Student: The target is an AAA-ATPase from Weiservirinae: MTGVAVVAARMDAAKTLARRLGLPVSRAFSARNVTTSVRGCVLDVVLLDEGVELSREVSEALQCAMLGSPSGGEVFRLRRVSLPPPF

The starting antibody Fv, numbered sequentially along each chain, is: VH: QVQLQQSGPRLVRPSQTLSLTCAISGDSVSSALSAWSWIRQSPSRGLEWLGRTYHDLEWQDDYAVSVKSRITVNPDTSRNQFTLQLNSVTPEDTALYYCARAPGFIQPEGDYRVYWGQGTLVTVSS VL: QSALTQPASVSGSPGQSITISCTGTSSDIGRYNEVSWYQQHPDKAPKVLLYEVSRQASGVSSRFSGSKSGNTASLTISGLQAEDQADYHCSSYASPTDVVFGGGTKLTVL

Backbone model:
């Protein structure tokens, strides 16, 4: 199972983003709580909500969780738009 | 790498339904990061966007006003493809048809790519 | 039809800068920031160059830049090269669910 974390500034925003991405809300975390919640986890993918700022401590915790991944993990910053490009 | 492979007939008779299929590899048709479109091109009308399908909590469809009464775009998650049906065709529907993947409403920052099928020239003639 | 107006053709010499215009109305170009530009070589599918007026698609040279003022969007190609000879198309939303294109501009590099 791919270890995925969806991180937003607030927990309600993270849960909403997880649902839009087709992910369980158990994969949703706030920037404030993610350090504790990912301790001892292995993450293959981290999805950062638009505009979320991560402290050095949070960034290091996520990097440590990704080091356990066979792929080394990947971080994607997401951008939300109201209309995609015409095609 | 995302690849789109088109299939379908190249000759369709007037009043029939034009059906084309676009098979996807390297992405999922249900990805929230993508939108799946049909576009056609003809010498007389240039580029025309026909419609799209995408999954945002539910399947959504948007269709161009000019064809809205005749068009359906359907995703197929089991085969990882999407189809075009255009009903009641006339010779004015003769065109080069493309399927395309574009980024959706949620996009990875700094990574904007559009992928195209190989194109299918469809002739509508008796 | 709510077609966007482009010049039929433009030309330039290698090394020059050229600009292609795309004029619409207050209901399309004037309303939406989702304006895109595409390059199309003969017998090939269009390739996206710019999206949201001025953002570069992945892998697109910084020689391609875009802007918008009022109801007119512009594509500027700097440092013109022989390989830039192609057709160029613009697009915009005309409503949240309807998309219109310009008629296309043939660029000749002399």
């Amino acid at each position: 199972m791919t270890g995925v974390a969806v991180v937003a500034a607030r927990m309600d925003a993270a849960k909403t983003l997880a649902r839009r991405l087709g992910l369980p809300v158990s994969r949703a975390f706030s920037a404030r709580n993610v350090t504790t919640s990912v301790r001892g986890c292995v993450l293959d993918v981290v999805l950062l909500d638009e505009g979320v700022e991560l402290s050095r401590e949070v960034s290091e915790a996520l990097q440590c969780a990704m080091l356990g991944s066979p792929s080394g993990g990947e971080v994607f910053r997401l951008r939300r738009v109201s209309l995609p490009p015409p095609f | 790498q995302v690849q789109l492979q088109q299939s379908g007939p190249r000759l369709v008779r007037p009043s029939q339904t034009l059906s084309l299929t676009c098979a996807i590899s390297g992405d999922s048709v249900s990805s929230a990061l993508s939108a799946w479109s049909w576009i056609r091109q003809s010498p007389s009308r240039g580029l025309e966007w026909l419609g799209r399908t995408y999954h945002d909590l539910e399947w959504q469809d948007d269709y161009a006003v000019s064809v809205k009464s005749r068009i359906t775009v359907n995703p197929d998650t089991s085969r990882n493809q999407f189809t075009l049906q255009l009903n009641s065709v006339t010779p004015e529907d003769t065109a080069l048809y493309y399927c395309a993947r574009a980024p959706g409403f949620i996009q990875p920052e700094g990574d904007y790519r559009v992928y195209w099928g190989q194109g299918t020239l469809v002739t509508v003639s008796s | 039809q709510s077609a966007l107006t482009q010049p039929a053709s433009v030309s330039g010499s290698p090394g020059q800068s050229i600009t292609i215009s795309c004029t619409g109305t207050s209901s399309d170009i004037g309303r939406y920031n989702e304006v895109s530009w595409y390059q199309q070589h003969p017998d090939k599918a269009p390739k996206v160059l710019l999206y949201e007026v001025s953002r570069q698609a992945s892998g697109v040279s910084s020689r391609f830049s875009g802007s918008k003022s009022g109801n007119t969007a512009s594509l500027t190609i700097s440092g013109l090269q022989a390989e830039d000879q192609a057709d160029y198309h613009c697009s915009s939303y005309a409503s949240p669910t309807d998309v219109v294109f310009g008629g296309g501009t043939k660029l000749t590099v002399l």

Tutor: The structures and binding outcomes are all predictions, with no experimental measurements behind them.

Student: What is the expected affinity change for the VH Gln107→Arg + VL Ser91→Arg mutant?

Tutor: None to speak of, so the starting design stays. VH Arg107 keeps the backbone hydrogen bond to target Arg79 but loses glutamine's additional bond to it. VL Arg91 lies against target Pro86 and Phe87, where serine only grazed Pro86. Gain and loss may cancel.

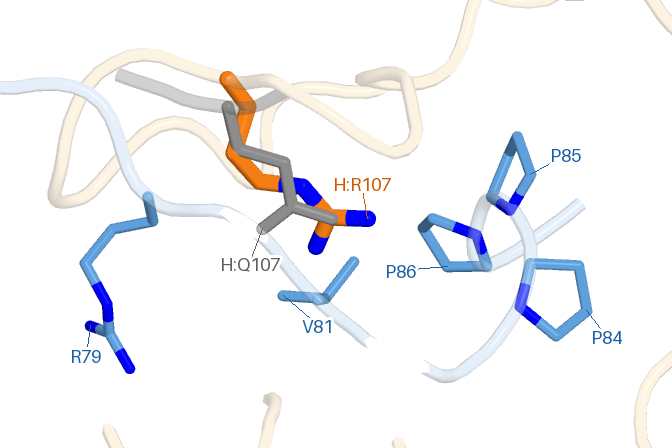
VH Gln107→Arg with target Arg79, Val81 and Pro85, the old side chain in gray, the new in orange and the target in blue. Only one of the repeated predictions is pictured each time, with dashes for its possible hydrogen bonds; the text follows the consensus of the predictions, so the two can differ.

Student: Might VH Gln107→Ile be expected to bind more poorly?

Tutor: No; it is predicted to bind better, and becomes the best design so far. Isoleucine also gives up the additional bond to target Arg79, but keeps the backbone bond and touches Pro85 as well as Val81. A branched hydrocarbon plausibly suits those nonpolar neighbors.

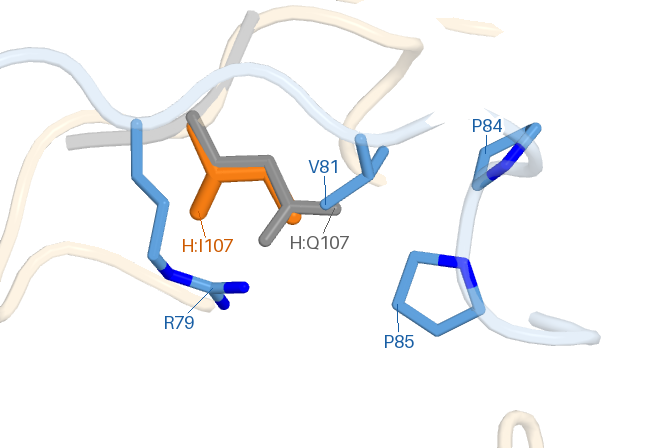
VH Gln107→Ile with target Arg79, Val81 and Pro85.

Student: Suppose VH Asp56→Leu were added. Would this become a poorer binder?

Tutor: Yes, a far poorer one by prediction, so aspartate stays. It forms a salt bridge with target Arg20, which uncharged leucine cannot make. That loss is a likely cause, though the mutant's pose is too uncertain to interpret.

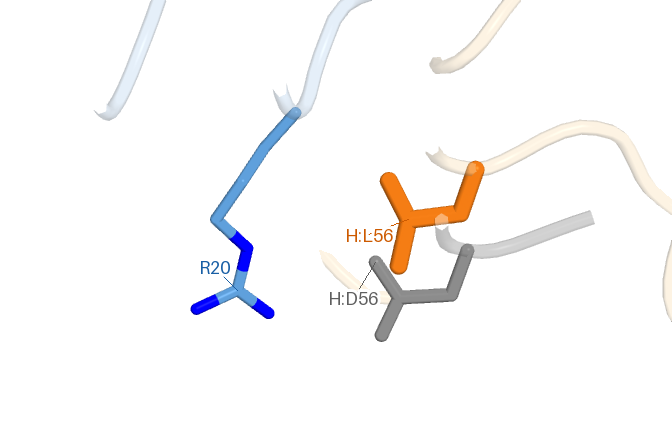
VH Asp56→Leu with target Arg20.

Student: What affinity change is expected from VH Phe105→Trp?

Tutor: Hardly any, and it is not kept. Both residues bond backbone to backbone with target Val81. Phenylalanine rests against target Ser82, Leu83 and Pro84; tryptophan retains the packing only at Pro84, perhaps compensating with a hydrogen bond to Ser82's backbone.

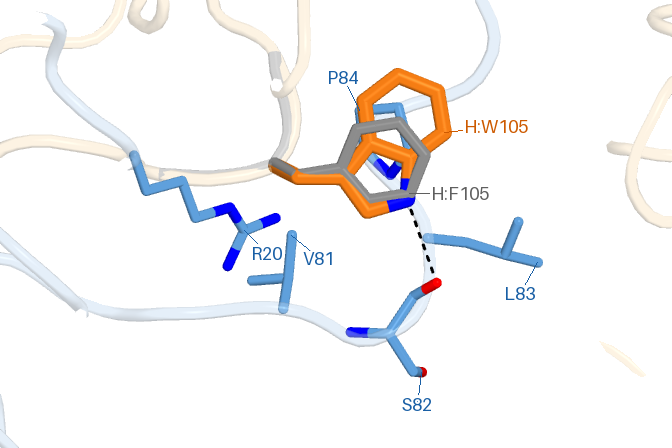
VH Phe105→Trp with target Val81 through Pro84.

Student: Might VH Phe105→Leu weaken binding?

Tutor: No; predicted binding is similar, and phenylalanine remains. Leucine preserves the backbone bond and touches target Val81, Leu83 and Pro84, so an aromatic ring seems unnecessary here.

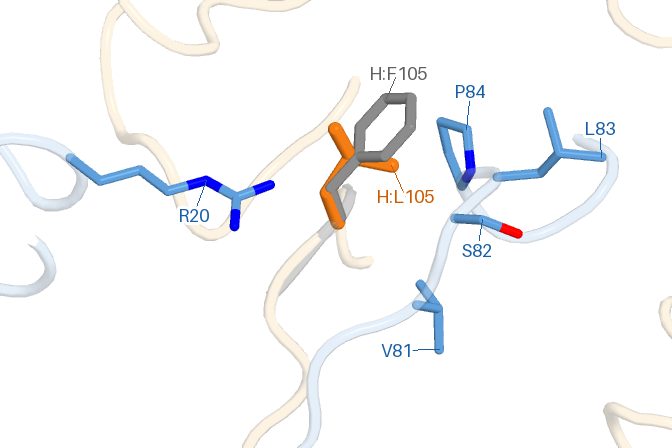
VH Phe105→Leu with target Val81 through Pro84.

Student: Suppose VH Leu57→Tyr were present. Would binding suffer?

Tutor: Yes, it is predicted to, so leucine stays. Leucine lies against Arg19 and Arg20 on the target's helix, while tyrosine holds only Arg20. The larger ring may fit less well, and new hydrogen bonds elsewhere, to target Pro85 and Phe87, apparently do not compensate.

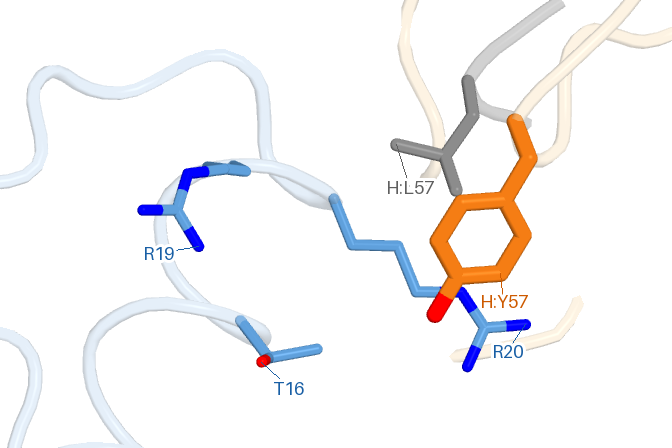
VH Leu57→Tyr with target Thr16, Arg19 and Arg20.

Student: What is the expected affinity change for VH Gln60→His + VH Pro108→Ile?

Tutor: An increase, and both join VH Ile107 in the best design so far. Neither residue at VH 60 contacts the target consistently. VH Pro108 touches target Phe76 and Leu78, whereas isoleucine touches only Phe76. These contacts do not explain the gain, and neither replacement can be credited alone.

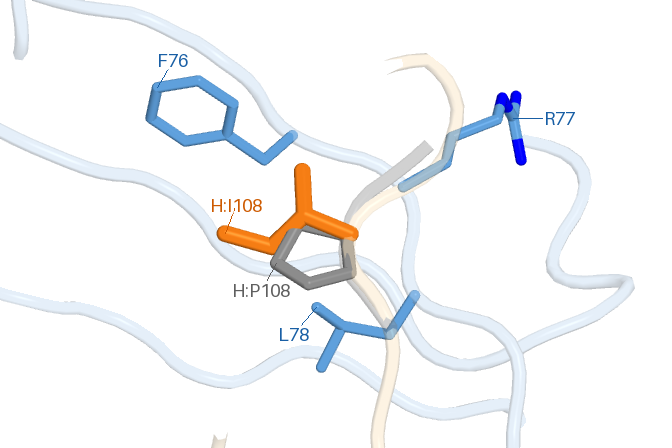
VH Pro108→Ile with target Phe76, Arg77 and Leu78.

Student: Might VH Phe105→Leu + VL Glu34→Tyr bind more poorly?

Tutor: No; similar binding is expected, and neither is adopted. VH Leu105 trades packing at target Ser82 for Val81 and Leu83. VL Tyr34 keeps glutamate's contacts with target Leu83 and Pro86 and adds a hydrogen bond to Leu83's backbone, without evident net benefit.

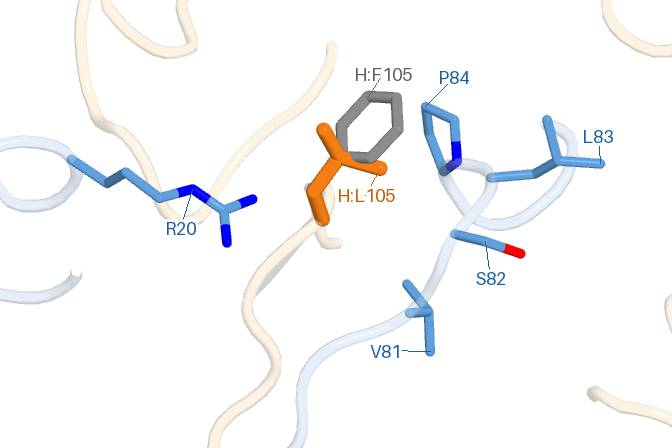
VH Phe105→Leu with target Val81 through Pro84.

Student: Suppose the replacement were VH Leu57→Asp. Would that make a poorer binder?

Tutor: Yes, a poorer one in the predictions, so it is dropped. Aspartate gains a salt bridge to target Arg19 but loses leucine's packing against Arg19 and Arg20. Arginine has a hydrocarbon stem as well as a charged tip, and covering those stems may matter more here.

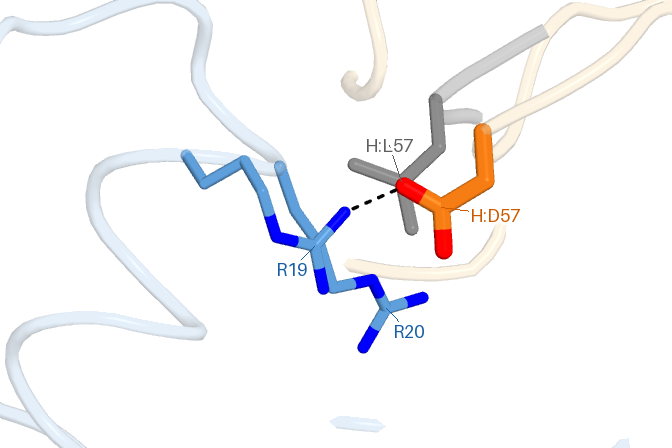
VH Leu57→Asp with target Arg19 and Arg20.

Student: How is affinity expected to change with VL Tyr32→Lys + VL Ser92→Asn?

Tutor: Very little, so neither is kept. VL Lys32 only brushes target Leu83, where tyrosine rested, and VL Asn92 loses serine's faint contact with target Pro86. VL Pro96 now meets target Leu83, possibly making up the difference.

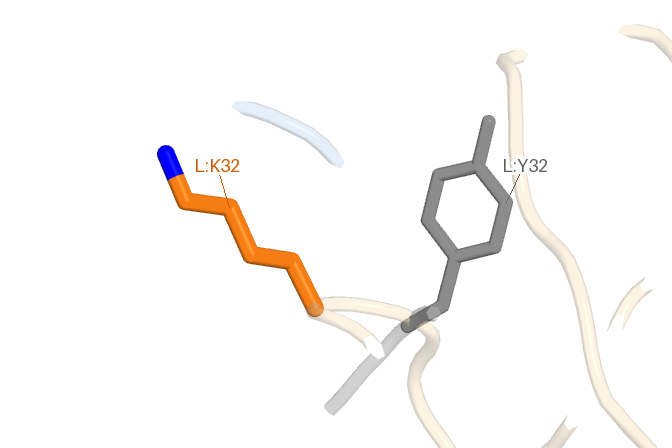
VL Tyr32→Lys, with the old binder overlaid on the new pose.

Student: Might VH Ala100→Phe be expected to weaken binding?

Tutor: No; modelled binding is similar, and alanine stays. The ring reaches target Pro86 as well as Phe87, but VH Trp49 and VH Ala102 lose their hold on that Phe87. The added bulk seems merely to redistribute packing.

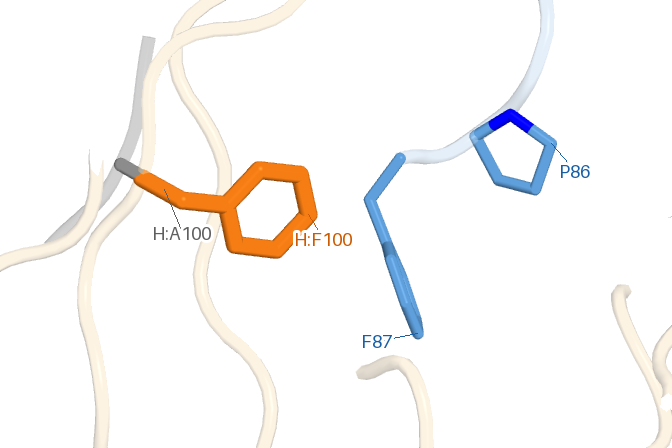
VH Ala100→Phe with target Pro86 and Phe87.

Student: Suppose VH Phe105→Arg + VL Tyr93→Trp were present. Would the binder be poorer?

Tutor: No, it is predicted to be about as good, and neither is carried forward. VH Arg105 keeps the backbone bond to target Val81 and adds a bond to Ser82's backbone. VL Trp93 still touches target Leu83 and Pro86 but loses tyrosine's packing and hydrogen bonds at Pro84 and Pro85. The effects may offset each other.

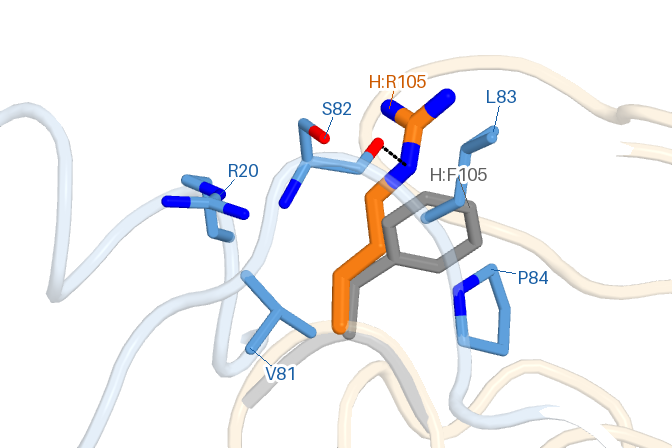
VH Phe105→Arg with target Val81 through Pro84.

Student: What affinity change is expected for VH Ala32→Leu + VL Tyr93→Lys?

Tutor: A decrease, so both are dropped. VH Leu32 touches target Arg20 in addition to Leu21. VL Lys93 merely grazes target Ser82, whereas tyrosine lay along Leu83 through Pro86 and hydrogen-bonded to the backbone. Aromatic rings pack well against prolines, so losing this one is a plausible cause, though neither replacement appears alone.

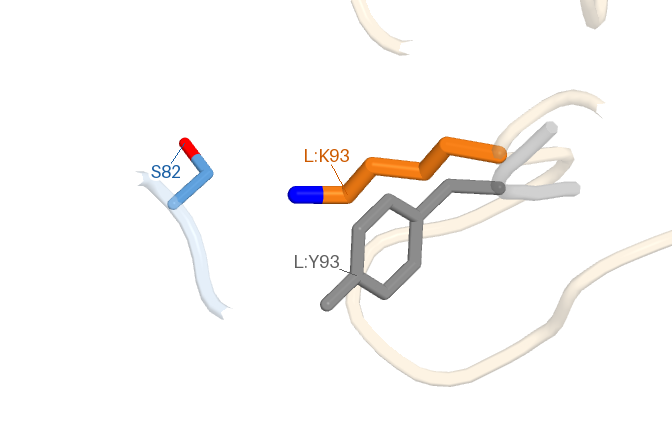
VL Tyr93→Lys with target Ser82, the old binder overlaid on the new pose.

Student: Might VH Leu57→Phe + VL Glu34→Tyr bind more poorly?

Tutor: Yes, poorer binding is expected, and neither is kept. VH Phe57 still touches target Arg19 and Arg20, and VL Tyr34 adds bonds to the backbone of target Ser82 and Leu83, so the contacts offer no clear reason. Suspicion falls on VH 57, where tyrosine and aspartate also fare worse.

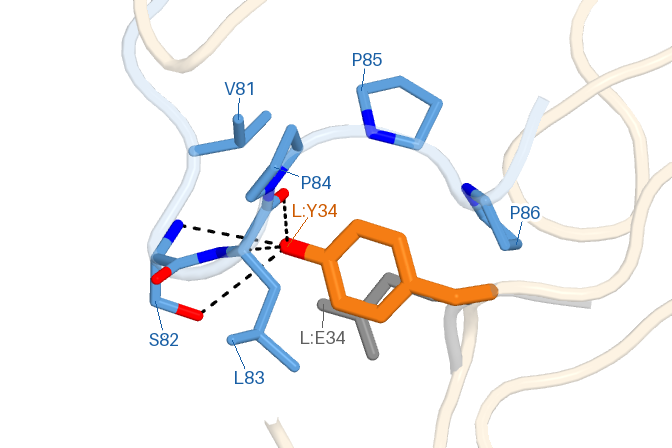
VL Glu34→Tyr with target Val81 through Pro86.

Student: Suppose VH Arg52→Val + VL Glu34→Ile were introduced. Would binding decline?

Tutor: No, computed binding is about the same, and the best design so far stands. VH Val52 loses arginine's contact with target Pro84, while VL Ile34 keeps target Leu83 and exchanges Pro86 for Pro85. Neither charge appears essential in this combination.

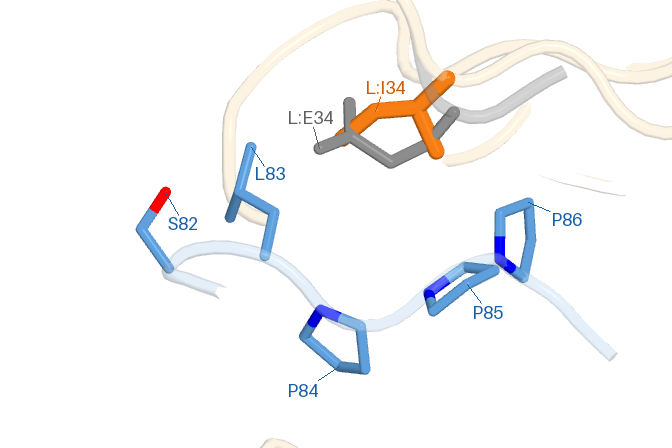
VL Glu34→Ile with target Ser82 through Pro86.

Student: What is the expected affinity change for VH Phe105→Leu alone in the current design?

Tutor: Again none to speak of, so phenylalanine stays. Packing shifts from target Ser82 to Val81 and Leu83, while the Val81 backbone bond and Pro84 contact persist. Every residue tried here preserves those features, which may explain the tolerance.

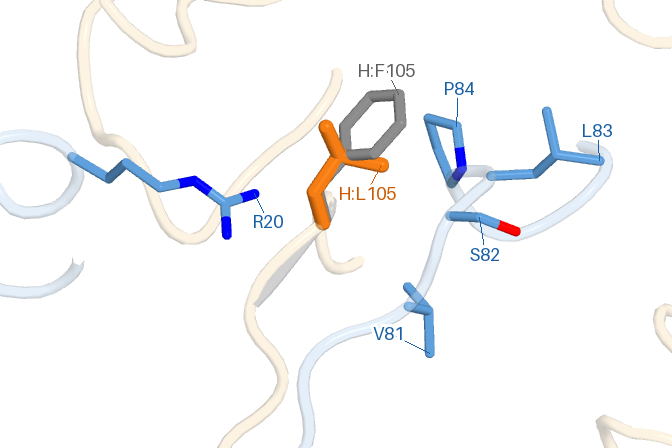
VH Phe105→Leu with target Val81 through Pro84.

Student: Might VH Ile107→Gln + VL Glu34→Gln be expected to bind more poorly?

Tutor: No; better binding is predicted, and both are kept. VH Gln107 restores the additional hydrogen bond to target Arg79. VL Gln34 keeps target Pro86 and swaps packing against Leu83 for a bond to its backbone; an amide can donate a hydrogen bond where charged glutamate cannot. The earlier advantage of isoleucine at VH 107 hints that VL Gln34 helps, but no mutant isolates it.

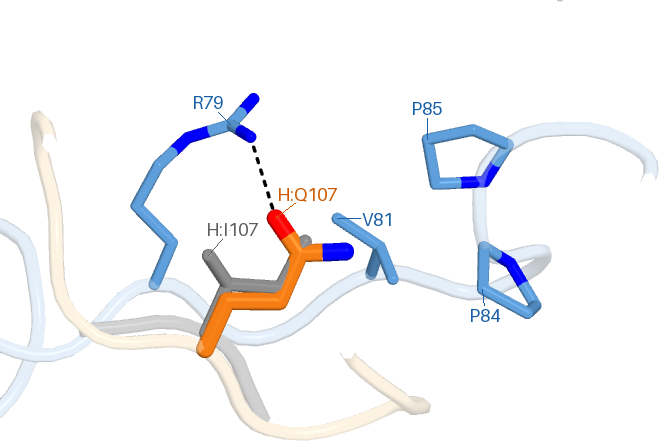
VH Ile107→Gln with target Arg79, Val81 and Pro85.

Student: Which design is best overall?

Tutor: That last mutant, which is predicted to bind far better than the start. It carries VH Gln60→His + VH Pro108→Ile + VL Glu34→Gln, with VH 107 back to glutamine: VH: QVQLQQSGPRLVRPSQTLSLTCAISGDSVSSALSAWSWIRQSPSRGLEWLGRTYHDLEWHDDYAVSVKSRITVNPDTSRNQFTLQLNSVTPEDTALYYCARAPGFIQIEGDYRVYWGQGTLVTVSS VL: QSALTQPASVSGSPGQSITISCTGTSSDIGRYNQVSWYQQHPDKAPKVLLYEVSRQASGVSSRFSGSKSGNTASLTISGLQAEDQADYHCSSYASPTDVVFGGGTKLTVL

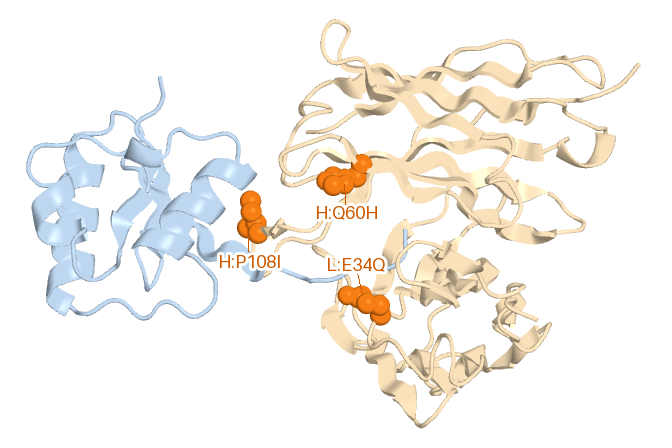
The final complex, target pale blue and binder pale orange, with side chains that differ from the start as orange spheres.

Student: What does this target want from a binder?

Tutor: The predictions favor a CDR-H3 that pairs its backbone with target Arg77, Arg79 and Val81, through VH 109, 107 and 105. VH 105 accepts varied large side chains, and VH 107 works with isoleucine or glutamine. VH Ile108, beside target Phe76, is favored together with VH His60.

At the target's helix, they favor acidic VH Asp56 against Arg20 and aliphatic VH Leu57 across Arg19 and Arg20. Along the target's proline-rich tail, they favor an aromatic residue at VL 93 and, in company with VH Gln107, an amide at VL 34. Target Phe87 nestles among nonpolar residues including VH Ile39, VH Trp49 and VH Trp116, where extra bulk at VH 100 brings no predicted gain.

They argue against losing the VH 56 salt bridge, placing an aromatic ring or an acid at VH 57 and, less certainly, putting lysine at VL 93.